# Tuning a nanobody against a bacteriocin immunity protein

An aspartate sits on a helix of this Lacticaseibacillus bacteriocin immunity protein, a negative charge with a lysine four residues away on either side. The surface around it is the site for a 117-residue nanobody.

Target sequence: MAVDEKQALIAKMLKLQHLFEPQTDEISQEVVVKIKQVVDRLAKKRIQGANIEPEVHPVSIFIRDRMLDHHYQITAEQRDALFDMEEAAQEIAKKFFISFPGISGPL

Starting nanobody: QVQLQESGGGLVQAGGSLRLSCKASGITVKDYLMTWYRQAPGKERELVALIHTDGFTVTVDSVKGRFTISRDNVQNTVYLEMNNLKPEDTAVYYCNAFNAETVQDYWGQGTQVTVSS

Co-folded model of the target and the binder:
Amino acid sequence: MAVDEKQALIAKMLKLQHLFEPQTDEISQEVVVKIKQVVDRLAKKRIQGANIEPEVHPVSIFIRDRMLDHHYQITAEQRDALFDMEEAAQEIAKKFFISFPGISGPL
Amino acid sequence: QVQLQESGGGLVQAGGSLRLSCKASGITVKDYLMTWYRQAPGKERELVALIHTDGFTVTVDSVKGRFTISRDNVQNTVYLEMNNLKPEDTAVYYCNAFNAETVQDYWGQGTQVTVSS
């Protein structure tokens, strides 16, 4: 169950990576590198449960900061893939939080 | 120097099977995020499957249940077992090795897979 959800999240991240890979500008290439590094971390067996969703945040923040501060534009397809990744990570976090009542609430 | 050598491609009928190999030299495959990509004519390269240094694997939905990635650390080789092949699997398949700490990326030359109906 948890392994299947992490695999599905990583698949969504790989879709996002694919959508940026053809773009050769510096920011797009940095997005690809960031995604690959996070996928590497997420795939480690010790990254489970509540530890999954925080690992995704650096990708989201990187892209969104560039859109805000550097006039970086992304396609509708890239935006939808970004949202799909974020939603999948949040759904995993919600499921773990419910399943682990000894630790309550967001930080 | 680092070399990744793909092999095992060819022509196969729909429903058939192939096993691709990616033999590495100059790196140890166990220490890299090893990935199979494919690129069909007129299309962009897409990821197919990966195997992490810990042995965790991912396959994309379009090939899930049909393709399996594996690693042989003694032979220093990564495999892609492809079953129930379909014409849409026709592409050049590439092996990639990525090290997240050094941000190093190595590519093989590719091997052609052609699936006839």

Every structure and binding effect here is predicted by computer, with nothing measured in a lab. Residues are numbered sequentially, without an antibody scheme. Each trial changes the current lead, the best nanobody so far, in its binding loops (CDR1 to CDR3).

## Trial 1: T53E

What happens when a CDR2 threonine becomes glutamate?

Result: T53E scores above the starting design and becomes the current lead. Neither side chain makes steady contact with the target. Binder F98 gains packing against target Q37, but the contacts offer no direct explanation.

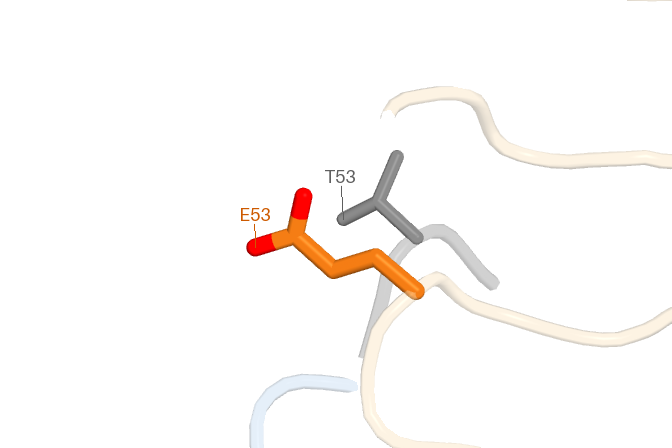
T53E, with the old side chain gray and the new one orange; target residues, blue in close-ups, are too distant to appear. In every panel, a dashed line is a polar contact in that particular model; only those that persist from model to model count as bonds in the text.

## Trial 2: L33F and V103P

How do phenylalanine in CDR1 and proline in CDR3 fare together?

Result: The pair scores far below the current lead. Binder L33 rested against target D40, and binder V103 against target V33, but the variant cannot be placed with confidence. Either the bulky ring or proline's constrained backbone could be responsible.

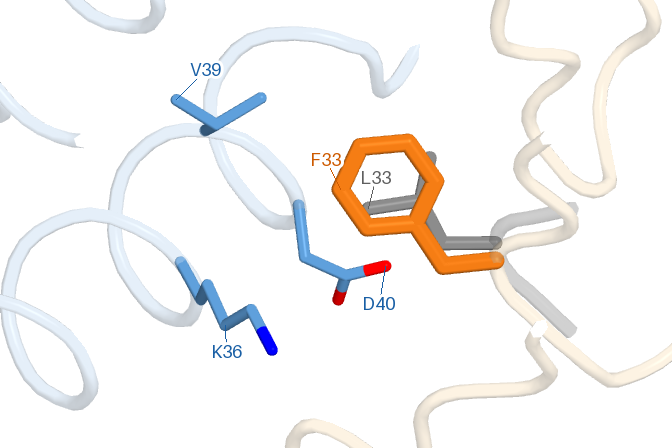
L33F beside target K36, V39 and D40.

## Trial 3: L33M and V103G

What about methionine and glycine at the same positions?

Result: This version scores above the current lead, and both changes stay. Binder M33 keeps the contact with target D40 and also reaches V39, while G103 only grazes target V33 and Q37. Binder E53 now lies near the like-charged target D40. Methionine's flexible reach may outweigh these apparent costs, though glycine could also help by loosening its loop.

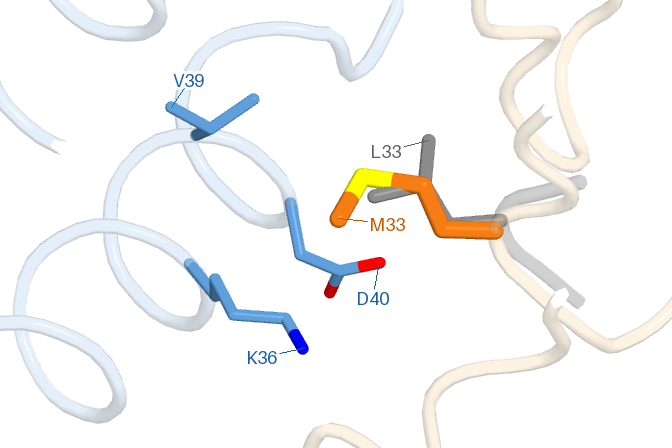
L33M beside target K36, V39 and D40.

## Trial 4: L50Y and V58P

Can CDR2 take a tyrosine and a proline?

Result: The variant scores far below the current lead. Binder L50 touched target L14, and V58 lay against target Q7, I10, A11 and L14. No reliable binding arrangement emerges, perhaps because a larger ring or a restricted backbone disturbs this mostly nonpolar patch.

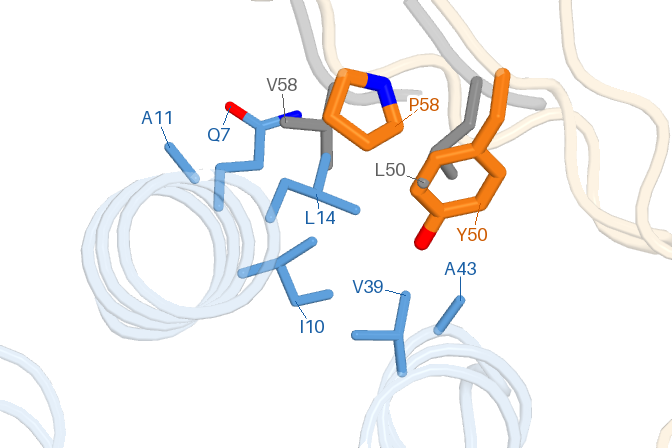
L50Y and V58P with target residues including Q7, I10, A11 and L14.

## Trial 5: D54S and A100N

Do neutral polar side chains suit these CDR2 and CDR3 positions?

Result: Together they score below the current lead. Binder N100 keeps alanine's contacts with target Q37 and D40 and adds a hydrogen bond to D40. Binder S54 bonds to the backbone of target A43, giving up aspartate's backbone bond and packing with target K45. That loss may outweigh the new bonds.

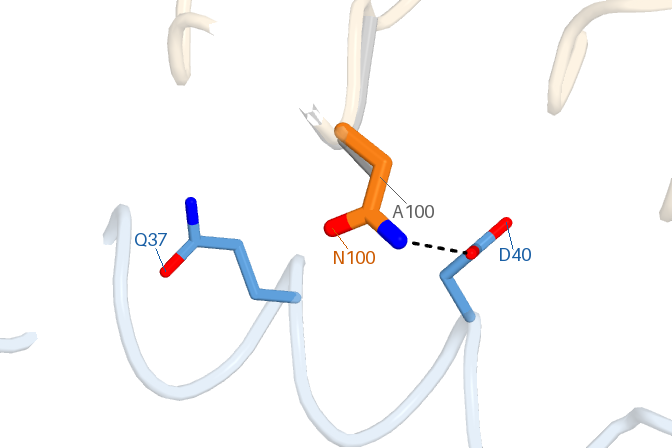
A100N next to target Q37 and D40.

## Trial 6: H52Y and F56L

What if CDR2 enlarges one ring and loses another?

Result: The design scores far below the current lead. Binder H52 hydrogen-bonded to target D40 and leaned on A43 and K44, while F56 covered target K6, Q7, I10 and A43. The variant's placement is uncertain, so crowding by tyrosine is only one possible cause.

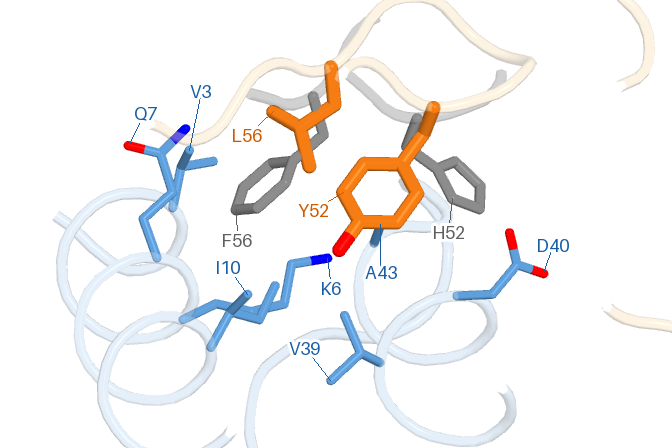
H52Y and F56L with target residues including Q7, I10, D40 and A43.

## Trial 7: H52R and D105F

How does arginine in CDR2 combine with phenylalanine in CDR3?

Result: The combination scores far below the current lead, with no dependable model of the complex. Phenylalanine cannot replace the salt bridge from binder D105 to target K36. Arginine might suit target D40, but could be repelled by target K44 and K45.

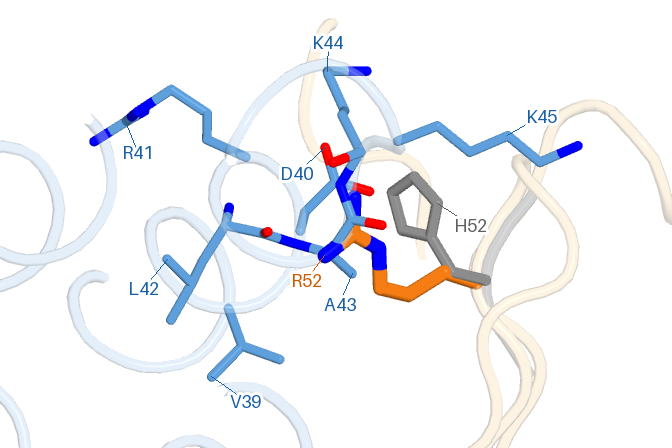
H52R overlaid on the earlier pose, near target D40, A43, K44 and K45.

## Trial 8: K30D and F56S

What follows from a CDR1 charge reversal and a serine in CDR2?

Result: These changes score far below the current lead. Binder K30 had no stable target contact, whereas F56 spanned target K6, Q7, I10 and A43. Losing the ring may hurt in this setting, or the reversed charge may unsettle CDR1. Without a trustworthy pose, the cause stays open.

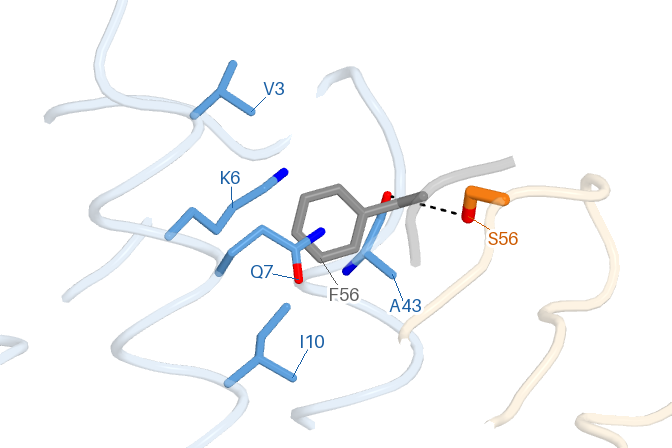
F56S with target V3, K6, Q7, I10 and A43.

## Trial 9: D54R and F98Y

Is there room for a CDR2 arginine and an extra hydroxyl in CDR3?

Result: The variant scores far below the current lead and finds no convincing fit. Binder D54 bonded to the backbone of target K45, a lysine that could repel arginine. Binder F98 pressed against target K36 and Q37, where the hydroxyl may be awkward.

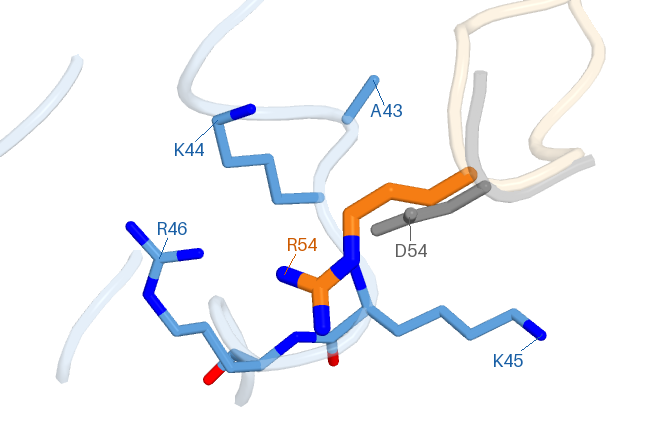
D54R overlaid on the earlier pose, near target A43, K44, K45 and R46.

## Trial 10: V58I, G103F and D105L

What does more hydrophobic bulk in CDR2 and CDR3 do?

Result: The trio scores far below the current lead, and its contacts cannot be assigned. Isoleucine could crowd valine's place by target I10 and L14, and phenylalanine needs space where glycine skimmed target V33 and Q37. Leucine also removes the charge that paired with target K36.

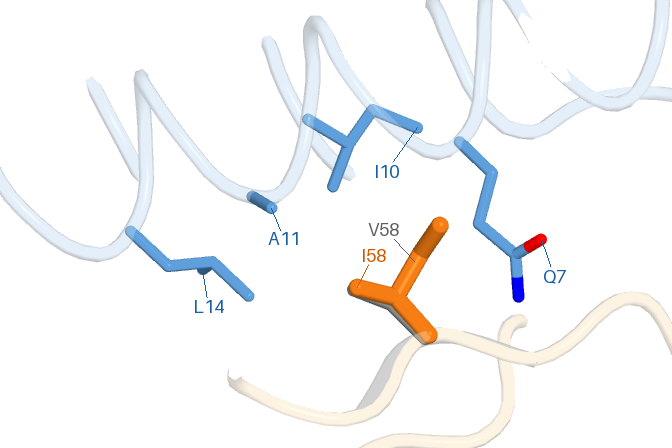
V58I overlaid on the earlier pose, near target Q7, I10, A11 and L14.

## Trial 11: V29F and Q104V

Do phenylalanine in CDR1 and valine in CDR3 make a difference?

Result: The design scores above the current lead and replaces it. Neither position touches the target consistently, before or after, so contacts do not explain the gain. An effect on loop shape is possible.

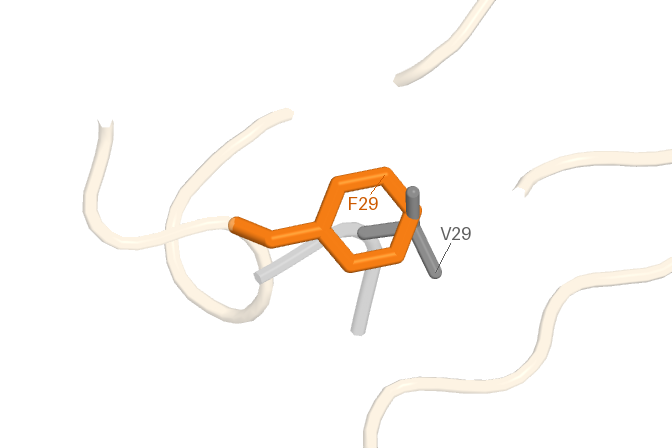
V29F, with no target residue near enough to draw.

## Trial 12: M33I and F56I

How does isoleucine fare in both CDR1 and CDR2?

Result: This pair scores far below the current lead. Binder M33 lay against target V39 and D40, and F56 against target K6, Q7, I10 and A43. Isoleucine branches near the backbone and may fit either spot poorly, but the modelled complex is too uncertain to tell.

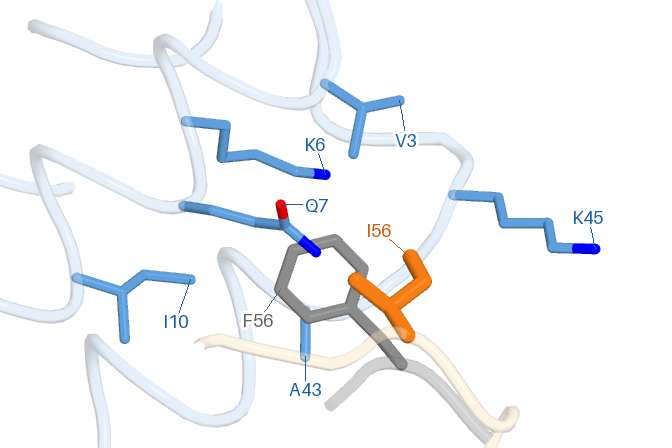
F56I with target residues including K6, Q7, I10 and A43.

## Trial 13: T28I, H52I and F56S

What if serine at 56 comes with new isoleucines in CDR1 and CDR2?

Result: The three changes score above the current lead and are carried forward. Binder I52 loses histidine's contacts with target D40 but still rests on A43 and K44. S56 trades the ring's broad packing for a hydrogen bond to the backbone of target A43. Binder position 28 has no steady contact either way.

Elsewhere, binder E53 gains a salt bridge to target K44, E44 a hydrogen bond to target H18, and F98 packing against target V33. Binder M33, L50 and T57 lose interactions with target V39, L14 and Q7, respectively. The new polar links may repay those losses. F56S also appeared in trial 8, so its surroundings seem to matter.

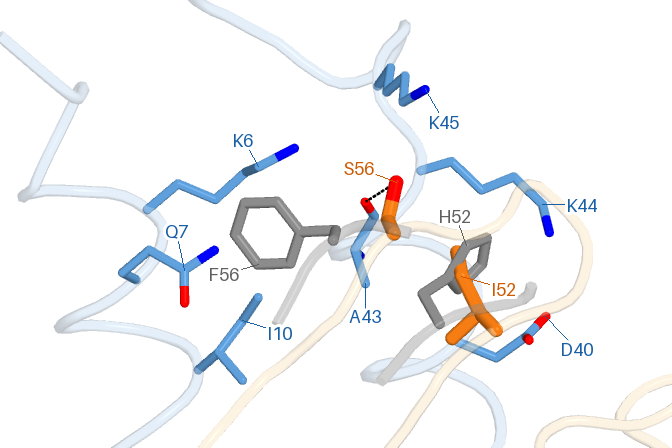
F56S and H52I with target residues including I10, D40, A43 and K44.

## Trial 14: F98T and D105Y

Can CDR3 give up one aromatic ring and add another?

Result: The swap scores far below the current lead, leaving no credible pose. Threonine is probably too small to cover target V33, K36 and Q37 as binder F98 did, and tyrosine cannot keep aspartate's salt bridge to target K36.

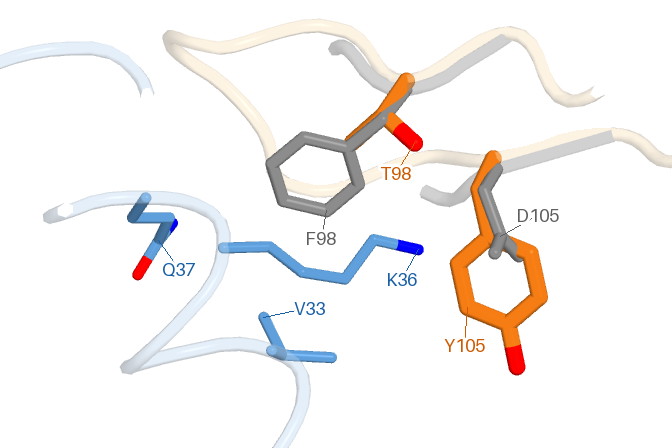
F98T and D105Y overlaid on the earlier pose, near target V33, K36 and Q37.

## Trial 15: V58M and A100L

What do longer nonpolar side chains bring to CDR2 and CDR3?

Result: They score far below the current lead, and the nanobody sits differently. Binder M58 keeps valine's contact with target I10 and adds V39. Binder A100 bonded through its backbone to target Q37 and touched D40, but L100 meets target A8 and A11 instead. The extra bulk may not fit the earlier arrangement.

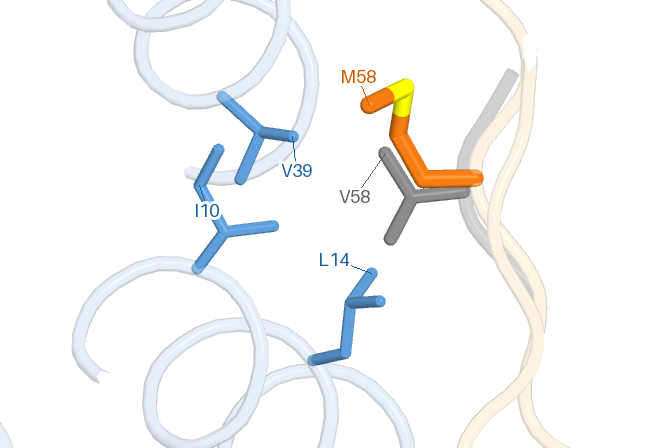
V58M near target I10, L14 and V39, with the old binder overlaid on the new pose.

## Trial 16: L50K and D54S

How does CDR2 respond to gaining a lysine and losing an aspartate?

Result: The variant scores far below the current lead and cannot be reliably positioned. Binder L50 only brushed target L14 and V39, but those nonpolar neighbours would probably suit a charge poorly. Binder D54's bond to the backbone of target K45 may also be lost, as in trial 5.

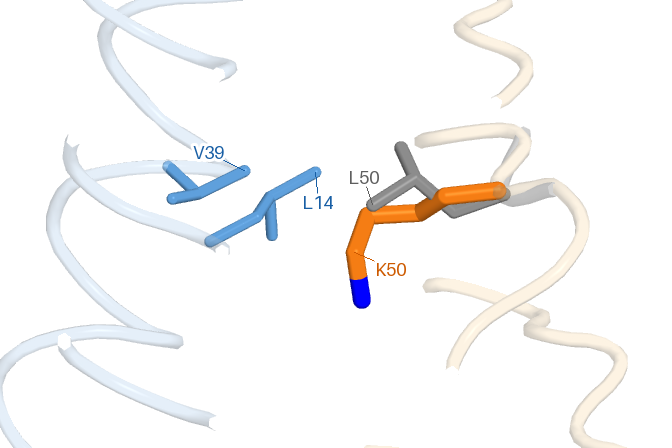
L50K overlaid on the earlier pose, near target L14 and V39.

## The resulting design

The overall best comes from trial 13 and carries T28I, V29F, L33M, H52I, T53E, F56S, V103G and Q104V. It scores far above the start, with a confidently predicted interface.

Final nanobody: QVQLQESGGGLVQAGGSLRLSCKASGIIFKDYMMTWYRQAPGKERELVALIIEDGSTVTVDSVKGRFTISRDNVQNTVYLEMNNLKPEDTAVYYCNAFNAETGVDYWGQGTQVTVSS

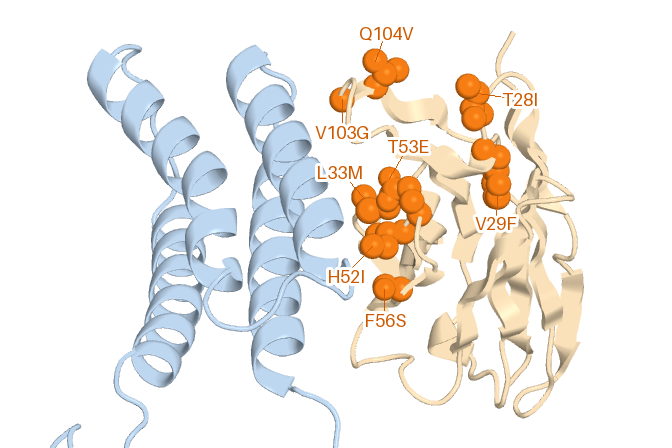
The final complex, with the target pale blue, the binder pale orange and changed side chains as orange spheres.

## What this target wants

The predictions favor acidic side chains facing the target's lysines: binder D105 pairs with K36, E53 pairs with K44, and D54 bonds to the backbone of K45. Along that stretch of the target, they favor nonpolar packing from the binder's flexible M33, aromatic F98, small A100 and aliphatic I52, the last accompanied by a small hydrogen-bonding S56.

Binder L47 and V58 cover the hydrophobic target L14 and I10. The framework adds hydrogen bonds, from Y37 to target Q17 and E21 and from E44 to target H18.

The predictions disfavor designs that replace binder D54, F98 or D105, put positive charge or tyrosine at 50 or 52, or enlarge 58 or 100. All of those changes came with others, so they are cautions about combinations, with no single change established as the cause.